User: Which surface does this antibody Fv cover on flagellar protein FliT from a Solirubrobacterales bacterium?

Target: MSSAEHGTQQAQTAPYEALARMIERELELTCTRDYEALESLKAEREALIASLPATPPASARAALQRAALMNKRVEIEILRVREALLLDAANVERVGRMARGYSPPRQERRHVEASA

Starting design: VH: QVQLVQSGAEVKKPGASVKVSCKASGYTFGLSIISWVRQAPGQGIEWMGWIIPQIGLANYAQKVQGRVTMTTDRSTSTAYMDLRSLRSDDTAVYYCARSELSDDDGSPGDYYMHVWGQGTTVTVSS VL: DVVMTQSPLSLPVTLGQPASISCRSSQSLLGSDGNNALNWFQQRPGQSPRRLIYKASNLDSGVPDRFSGSGSGTDFTLKISRVEAEDVGFYYCMQDLQRPFTFGGGTKVEIK

Here is the predicted structure of the unmutated complex.
């Protein structure tokens, strides 16, 4: 691969490498249950997605593969959190809200908020 | 070989929603990109967005941003495109198309939108 | 948005003769990778589109070698060296350099 081709490929892959690092950070924050940082990460993720190049190049495959593996680990960790909350005396309705959610369900309130 | 089979034709009223499905069959080599496009009667093809199912990453055209959601169900190998607040100018044939970032053992991996579904006609009329 | 302009809109051809379709973009499609982000699609009557050419000049797998693509920057051409009956249909160029991806208006190829 030529020197010019390497530099061009790095520029094309950098956003996807940033995506992979962001998902790695999401896993870390999920494991430590840092819900405030996870909320901040959501906005950062949306901004990154909006800036992505038109088509992922073949050179981005390794970064996307890492992102997919890390995303699967995030999903597993979220399921572990959901399982722990299932053992809580809380009602079943709160378990359904854990799908990709970063904030724990609110147990101390007895439906003081109206459903939308 | 990968094949994409889409759901059947839909007739909707303005203001309604439509959800088009795109079921993949066959094997894949890895990461996939599912793109959605549409073709209005007598007009060219308009890109709507794409999703990478393995990471849930979706990207939408600005024109439909806020009205479209692209999702997948990995257990059924099905991609979905949900278009809300339908207008008469949403009348079109909707296609899903699949790309693979295949290594192909040294082949160029940029085969964008090379496998297409058969299309789903959506008609929006009073 | 990148505007893609095709010509001609209608192209009647004689079997066995060459055909040529032009595509012009409102801005350069030369990407930072040194490739032109220009694709050509064929849509036969009643069928979904099929990609023929990617990166301006690369023939997709299974596409007959009578098809070829050329051009760079803003001007691109799809050529059919000898038109066959099965080549009837619409042909579209598409840019995938930047979002939204945009298509040309199409060229109808038909046998006269």
């Amino acid at each position: 691969m030529s020197s010019a081709e390497h530099g061009t490929q790095q520029a094309q892959t950098a956003p996807y490498e940033a995506l992979a690092r962001m998902i790695e950070r999401e896993l870390e924050l999920t494991c430590t249950r840092d819900y405030e940082a996870l909320e901040s990460l959501k906005a950062e993720r949306e901004a990154l997605i909006a800036s992505l190049p038109a088509t992922p190049p073949a050179s981005a495959r390794a970064a996307l593969q890492r992102a997919a593996l890390m995303n699967k680990r995030v999903e597993i960790e979220i399921l572990r959190v959901r399982e722990a909350l299932l053992l809580d005396a809380a009602n079943v309705e709160r378990v359904g809200r854990m799908a990709r959610g970063y904030s724990p369900p609110r147990q101390e309130r007895r439906h003081v908020e109206a459903s939308a | 070989q990968v094949q994409l089979v889409q759901s059947g034709a839909e007739v909707k009223k303005p203001g309604a929603s439509v959800k088009v499905s795109c079921k993949a069959s066959g094997y894949t080599f890895g990461l996939s990109i599912i793109s959605w496009v549409r073709q209005a009667p007598g007009q060219g093809i308009e890109w709507m967005g794409w999703i990478i199912p393995q990471i849930g990453l979706a990207n939408y055209a600005q024109k439909v941003q806020g009205r479209v959601t692209m999702t997948t169900d990995r257990s059924t190998s099905t991609a979905y495109m949900d278009l809300r607040s339908l207008r008469s100018d949403d009348t079109a044939v909707y296609y899903c198309a699949r790309s693979e970032l295949s290594d192909d053992d040294g082949s160029p991996g940029d085969y964008y939108m090379h496998v297409w579904g058969q299309g789903t006609t959506v008609t929006v009329s009073s | 948005d990148v505007v893609m302009t095709q010509s001609p809109l209608s192209l009647p051809v004689t079997l066995g003769q060459p055909a040529s379709i032009s595509c012009r973009s409102s801005q350069s499609l030369l990407g930072s990778d040194g490739n032109n982000a220009l694709n050509w699609f064929q849509q036969r009557p009643g069928q979904s589109p099929r990609r023929l050419i990617y990166k301006a000049s690369n023939l997709d797998s299974g596409v007959p070698d009578r098809f070829s693509g050329s051009g760079s920057g803003t001007d691109f051409t799809l050529k059919i060296s000898r038109v066959e009956a099965e080549d009837v249909g619409f042909y579209y160029c598409m840019q995938d350099l930047q979002r939204p991806f945009t298509f040309g208006g199409g060229t109808k190829v038909e046998i006269k």

Advisor: It covers helical surface around I49 and L64 to N71, plus the loop between. Structures and outcomes here are computed predictions, with no binding measured. H: and L: mark the binder's heavy and light chains, each numbered sequentially; target residues have no prefix.

User: Take H:I33->T, H:L57->Y, L:G34->D and L:F101->W. H:I33 rests on P56, H:L57 on I49 and L52, and L:F101 on A54; L:G34 has no stable partner. Better or worse?

Advisor: Worse; predicted binding drops, and no reliable pose emerges. The larger rings may crowd the interface.

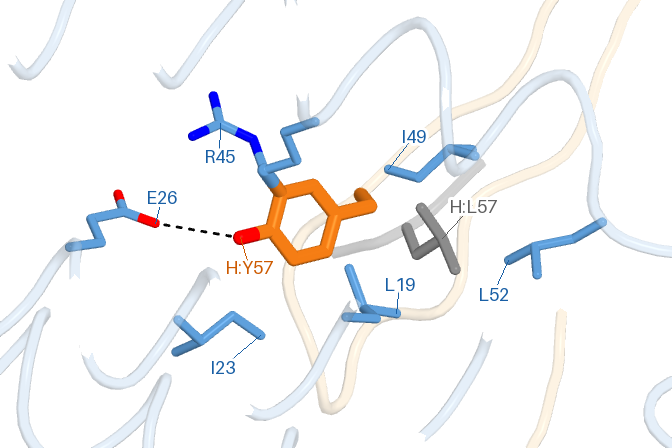
H:L57->Y near I49 and L52, with the old side chain gray, the new orange and target residues blue. Here and below, any dashes link polar atoms that lie close in one sampled model; only those that persist from model to model count as bonds in the text.

User: What about H:L101->P, L:D96->S and L:F101->Y? H:L101 grazes P56, R61 and L64, L:D96 grazes T55, and L:F101 meets A54.

Advisor: Binding is likely impaired, with placement uncertain. Proline might distort the third heavy-chain loop.

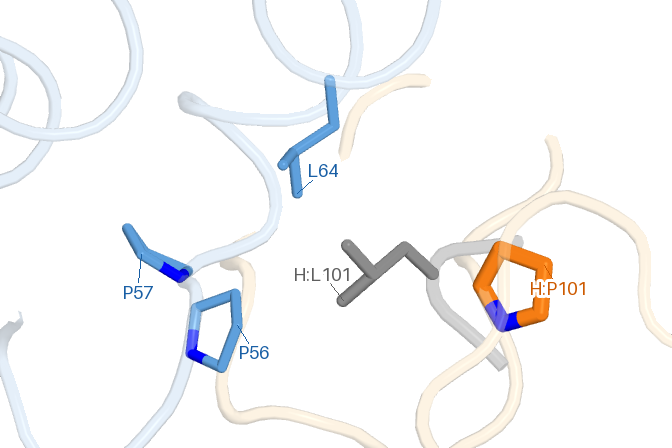
H:L101->P overlaid on the baseline pose, near P56, P57 and L64.

User: Would H:L31->A, H:Q54->I and H:L57->V strengthen binding? H:L31 lies against L64 and Q65, H:Q54 makes a backbone hydrogen bond with N71, and H:L57 covers I49 and L52.

Advisor: No, it is predicted to weaken, without a dependable pose. Shortening both leucines probably sacrifices hydrophobic packing.

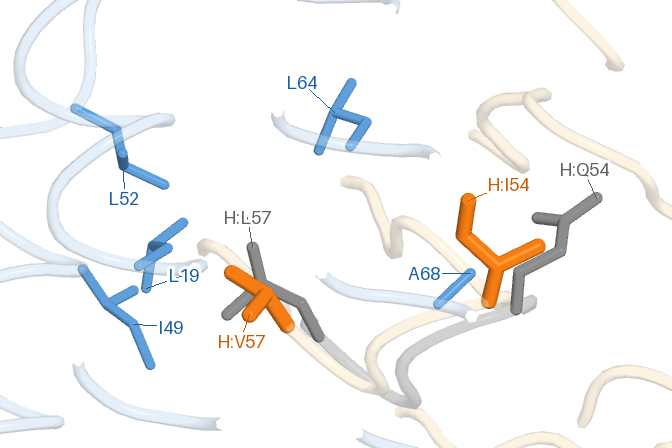
H:L57->V and H:Q54->I near I49, L52, L64 and A68.

User: Do H:G56->N, H:L57->I and H:G109->F help? Neither glycine has a steady partner; H:L57 touches I49 and L52.

Advisor: Yes, predicted binding improves, making this the baseline. The pose shifts and H:I33 leaves P56. H:N56 hydrogen-bonds with R45 through backbone and with the main chain of V112 and A114, nestling against that tail. H:I57 meets L19 and I49, and H:F109 meets L64. Added polar and hydrophobic contacts plausibly share the credit.

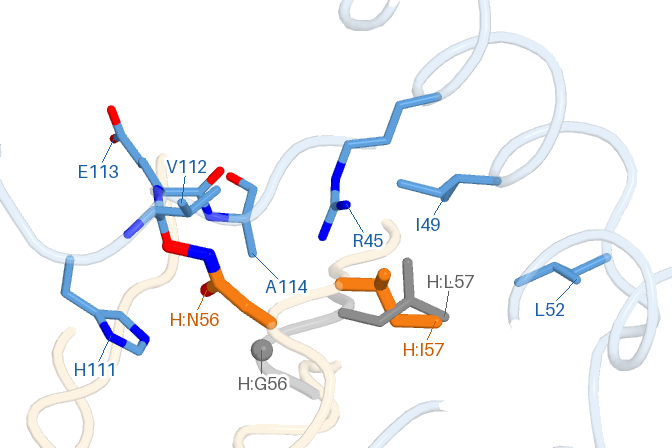
H:L57->I and H:G56->N near R45, I49 and V112 to A114.

User: How do H:Q54->N, H:I55->T, H:D103->V and H:F109->Y alter the interaction? H:Q54 bonds with N71, H:I55 bonds with R45 through backbone and covers A67 and A68, H:D103 hydrogen-bonds to Q65, and H:F109 touches L64.

Advisor: The modelled interaction is greatly diminished, with no trustworthy pose. Hydroxyls may suit those nonpolar contacts poorly, and valine cannot make the side-chain bond to Q65.

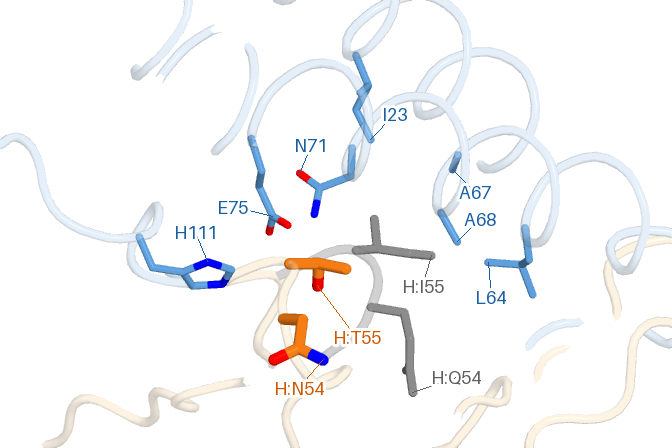
H:I55->T and H:Q54->N overlaid on the baseline pose, near A67, A68 and N71.

User: Are H:L31->R, H:N56->R and L:S32->T better or worse? H:L31 contacts L64 and Q65, H:N56 holds R45 and the tail, and L:S32 hydrogen-bonds to Q12.

Advisor: Far worse; predicted binding drops and placement is unresolved. One arginine may repel R45, while the other brings charge to nonpolar L64.

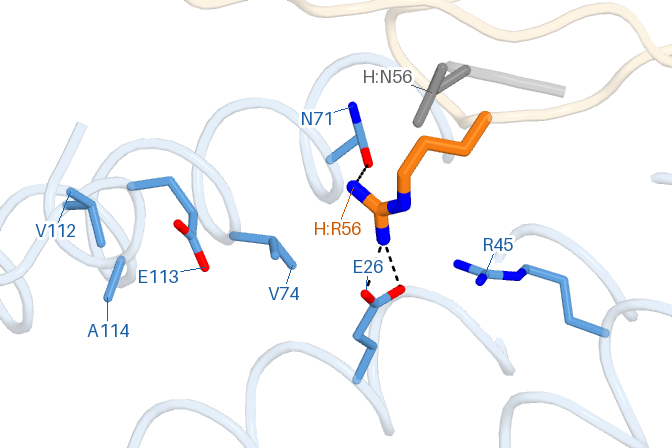
H:N56->R near R45 and V112 to A114.

User: What is expected of H:L31->G, H:D103->T and H:Y111->Q? H:L31 touches L64 and Q65, H:D103 bonds to Q65, and H:Y111 lies on T55 and P56.

Advisor: Binding is likely much impaired, with no convincing pose. Removing both the leucine and the ring probably strips away packing surface.

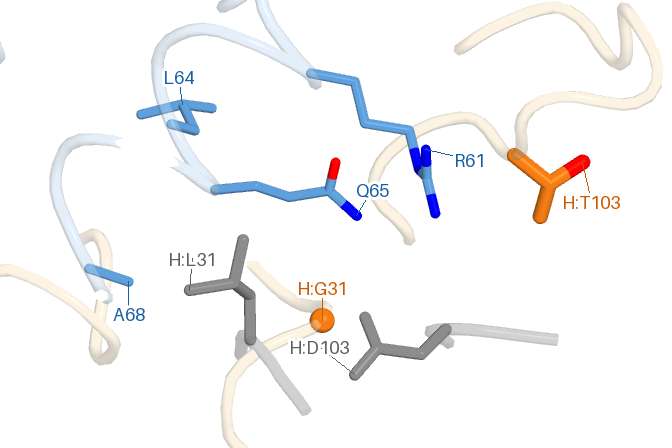
H:L31->G and H:D103->T near R61, L64 and Q65.

User: Would H:L31->A, H:N56->P, H:S107->K and H:P108->R strengthen binding? H:L31 covers L64 and Q65, and H:N56 holds R45 and the tail. H:S107 has a backbone bond with R61, which H:P108 brushes.

Advisor: No, it is predicted to weaken sharply, leaving the pose uncertain. Proline lacks asparagine's hydrogen-bond donors, and the positive charges may repel R61.

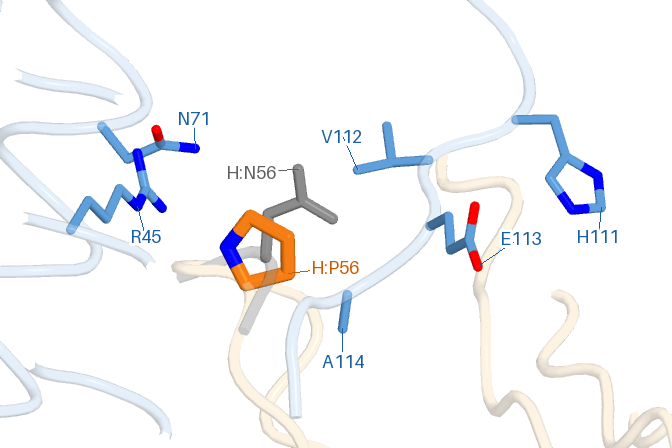
H:N56->P near R45, N71 and V112 to A114.

User: Do H:S107->P, L:S32->L and L:R99->K help? H:S107 bonds with R61 and L:S32 with Q12; L:R99 bonds to the A50 and L52 backbone and touches A54.

Advisor: Yes, predicted binding improves, and this becomes the baseline. Those hydrogen bonds vanish: H:P107 skims P56, A58 and R61, L:L32 skims T8 and Q12, and L:K99 stays against A54. However, H:L101 now packs against Q65 and H:P108 against L64, while H:D104 gains a backbone bond with R61. Proline may settle that loop into a closer fit.

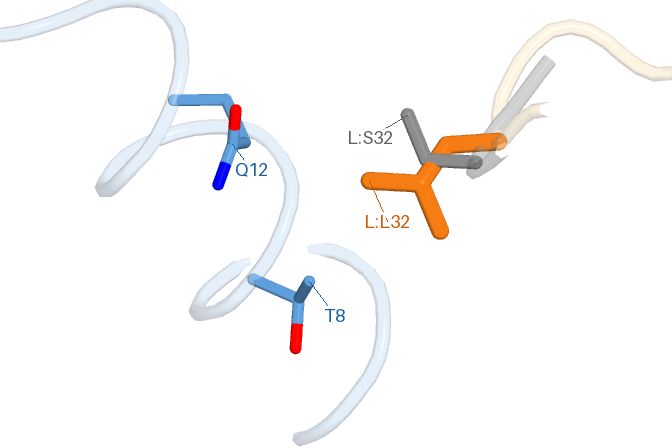
L:S32->L near T8 and Q12.

User: What do H:I33->L, H:I55->V and L:A37->Y do? H:I55 bonds with R45 and covers L64, A67 and A68; the others lack steady contacts.

Advisor: The predicted interaction is diminished. H:L33 finds no stable partner and L:Y37 only brushes T55. H:V55 keeps R45, A67 and A68 but loses L64, so valine may be too short.

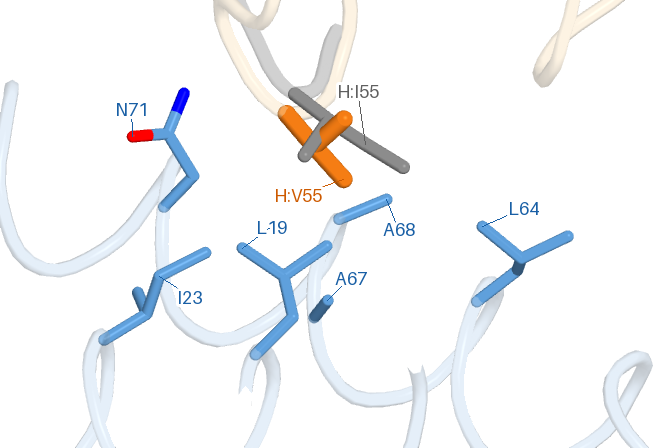
H:I55->V near L64, A67 and A68.

User: Are H:I55->D, H:P107->I, H:P108->F and H:Y111->N better or worse? H:I55 sits as before, H:P107 skims P56, A58 and R61, H:P108 presses on P56, R61 and L64, and H:Y111 on T55 and P56.

Advisor: Far worse; predicted binding drops, with no credible placement. Burying aspartate against a nonpolar patch is probably costly, and losing both prolines may loosen the loop.

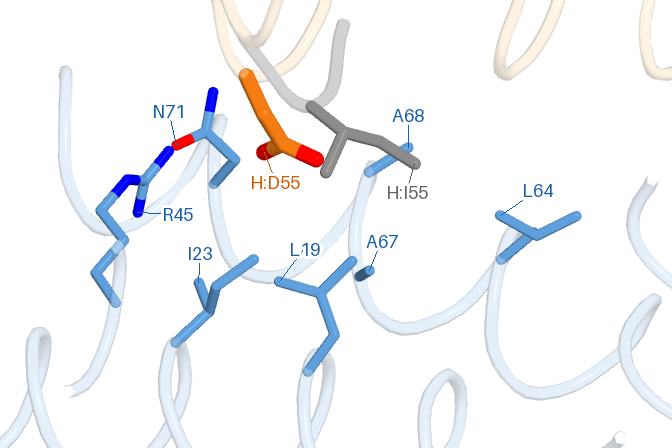
H:I55->D overlaid on the baseline pose, near L64, A67 and A68.

User: What is expected of H:I55->R, H:A58->L and L:L97->I? H:I55 occupies that patch, H:A58 grazes I49, and L:L97 grazes T55.

Advisor: Binding is likely severely impaired, and the pose is unreliable. Arginine seems too long and charged for the patch, though no design tests that replacement alone.

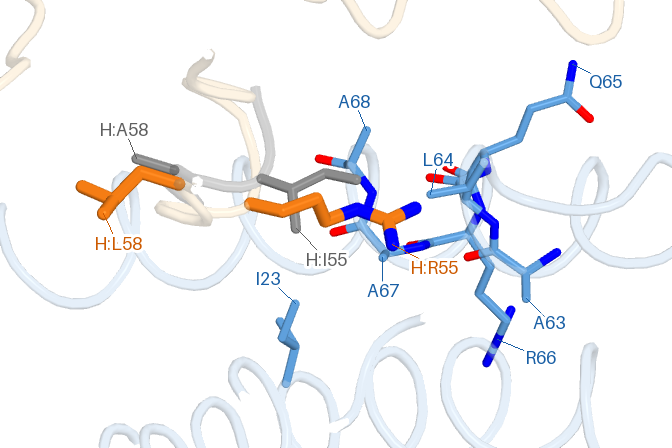
H:I55->R and H:A58->L overlaid on the baseline pose, near L64, A67 and A68.

User: Would H:L101->T, H:S102->R, H:G106->K and L:K99->R strengthen binding? H:L101 touches Q65, H:S102 and H:G106 make backbone bonds with R61, and L:K99 touches A54.

Advisor: No, it is predicted to weaken greatly, with no settled pose. Positive charges near R61 are again suspect; L:R99 is less so, since earlier baselines carry it.

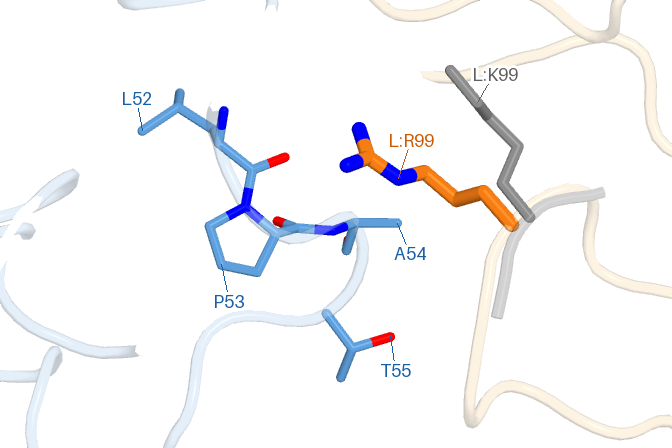
L:K99->R overlaid on the baseline pose, near L52 to T55.

User: Do H:P108->H, L:A37->Y, L:D96->N and L:F101->I help? H:P108 contacts P56, R61 and L64, L:A37 has no steady partner, L:D96 makes a backbone bond with T55, and L:F101 brushes A54 and T55.

Advisor: Yes, predicted binding improves, giving a new baseline with a shifted pose. L:Y37 and H:Y112 pack against T55, and L:N96 adds another hydrogen bond to it. H:N59 reaches I49, and L:K99 bonds to the I49 backbone. H:H108 only grazes R61 and L:I101 only grazes A54; H:L101 leaves Q65, and H:S102 and H:G106 release R61. A closer grip around T55 may outweigh these losses. L:Y37 also appears in a losing design, so its value may depend on its neighbours.

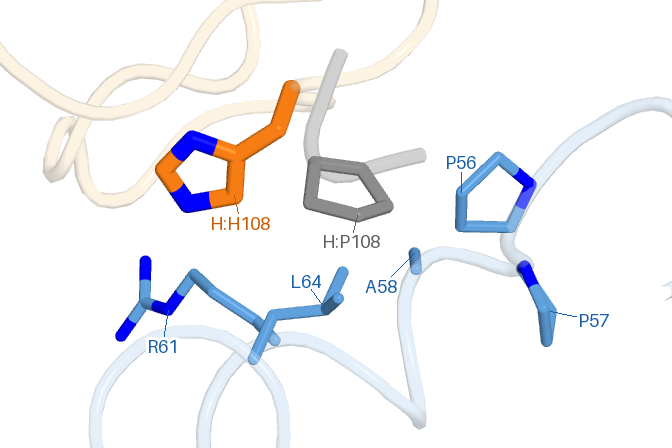
H:P108->H near P56, R61 and L64.

User: Which design is best overall, and what does this target want?

Advisor: That last design is predicted to bind far better than the start, with moderate confidence in its interface.

Final design: VH: QVQLVQSGAEVKKPGASVKVSCKASGYTFGLSIISWVRQAPGQGIEWMGWIIPQINIANYAQKVQGRVTMTTDRSTSTAYMDLRSLRSDDTAVYYCARSELSDDDGPHFDYYMHVWGQGTTVTVSS VL: DVVMTQSPLSLPVTLGQPASISCRSSQSLLGLDGNNYLNWFQQRPGQSPRRLIYKASNLDSGVPDRFSGSGSGTDFTLKISRVEAEDVGFYYCMQNLQKPITFGGGTKVEIK

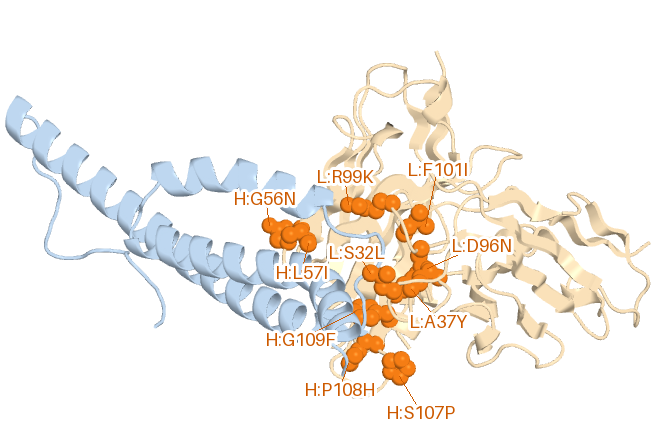
The whole final complex, with the target pale blue, the binder pale orange and side chains changed from the start as orange spheres.

The predictions favor aliphatic side chains against the helices: H:L31 on L64 and Q65, H:I55 on L19, L64, A67 and A68, H:I57 on L19 and I49, and L:L32 on T8 and Q12. H:Q54 and H:N56 add backbone bonds with N71 and R45, although the tail contacts do not persist, and framework H:R74 forms a salt bridge with E75.

At the target's loop, they favor packing combined with hydrogen bonds. L:Y37 and H:Y112 lie against T55, L:N96 bonds to it, and H:I33 covers P56. H:W50 and H:Y112 bond to the A54 backbone, and L:K99 to that of I49, A50 and L52.

They disfavor shrinking or charging H:L31 and H:I55, larger rings at L:F101, and positive charges near R45 or R61. Every design combines replacements, so these individual preferences remain inferences.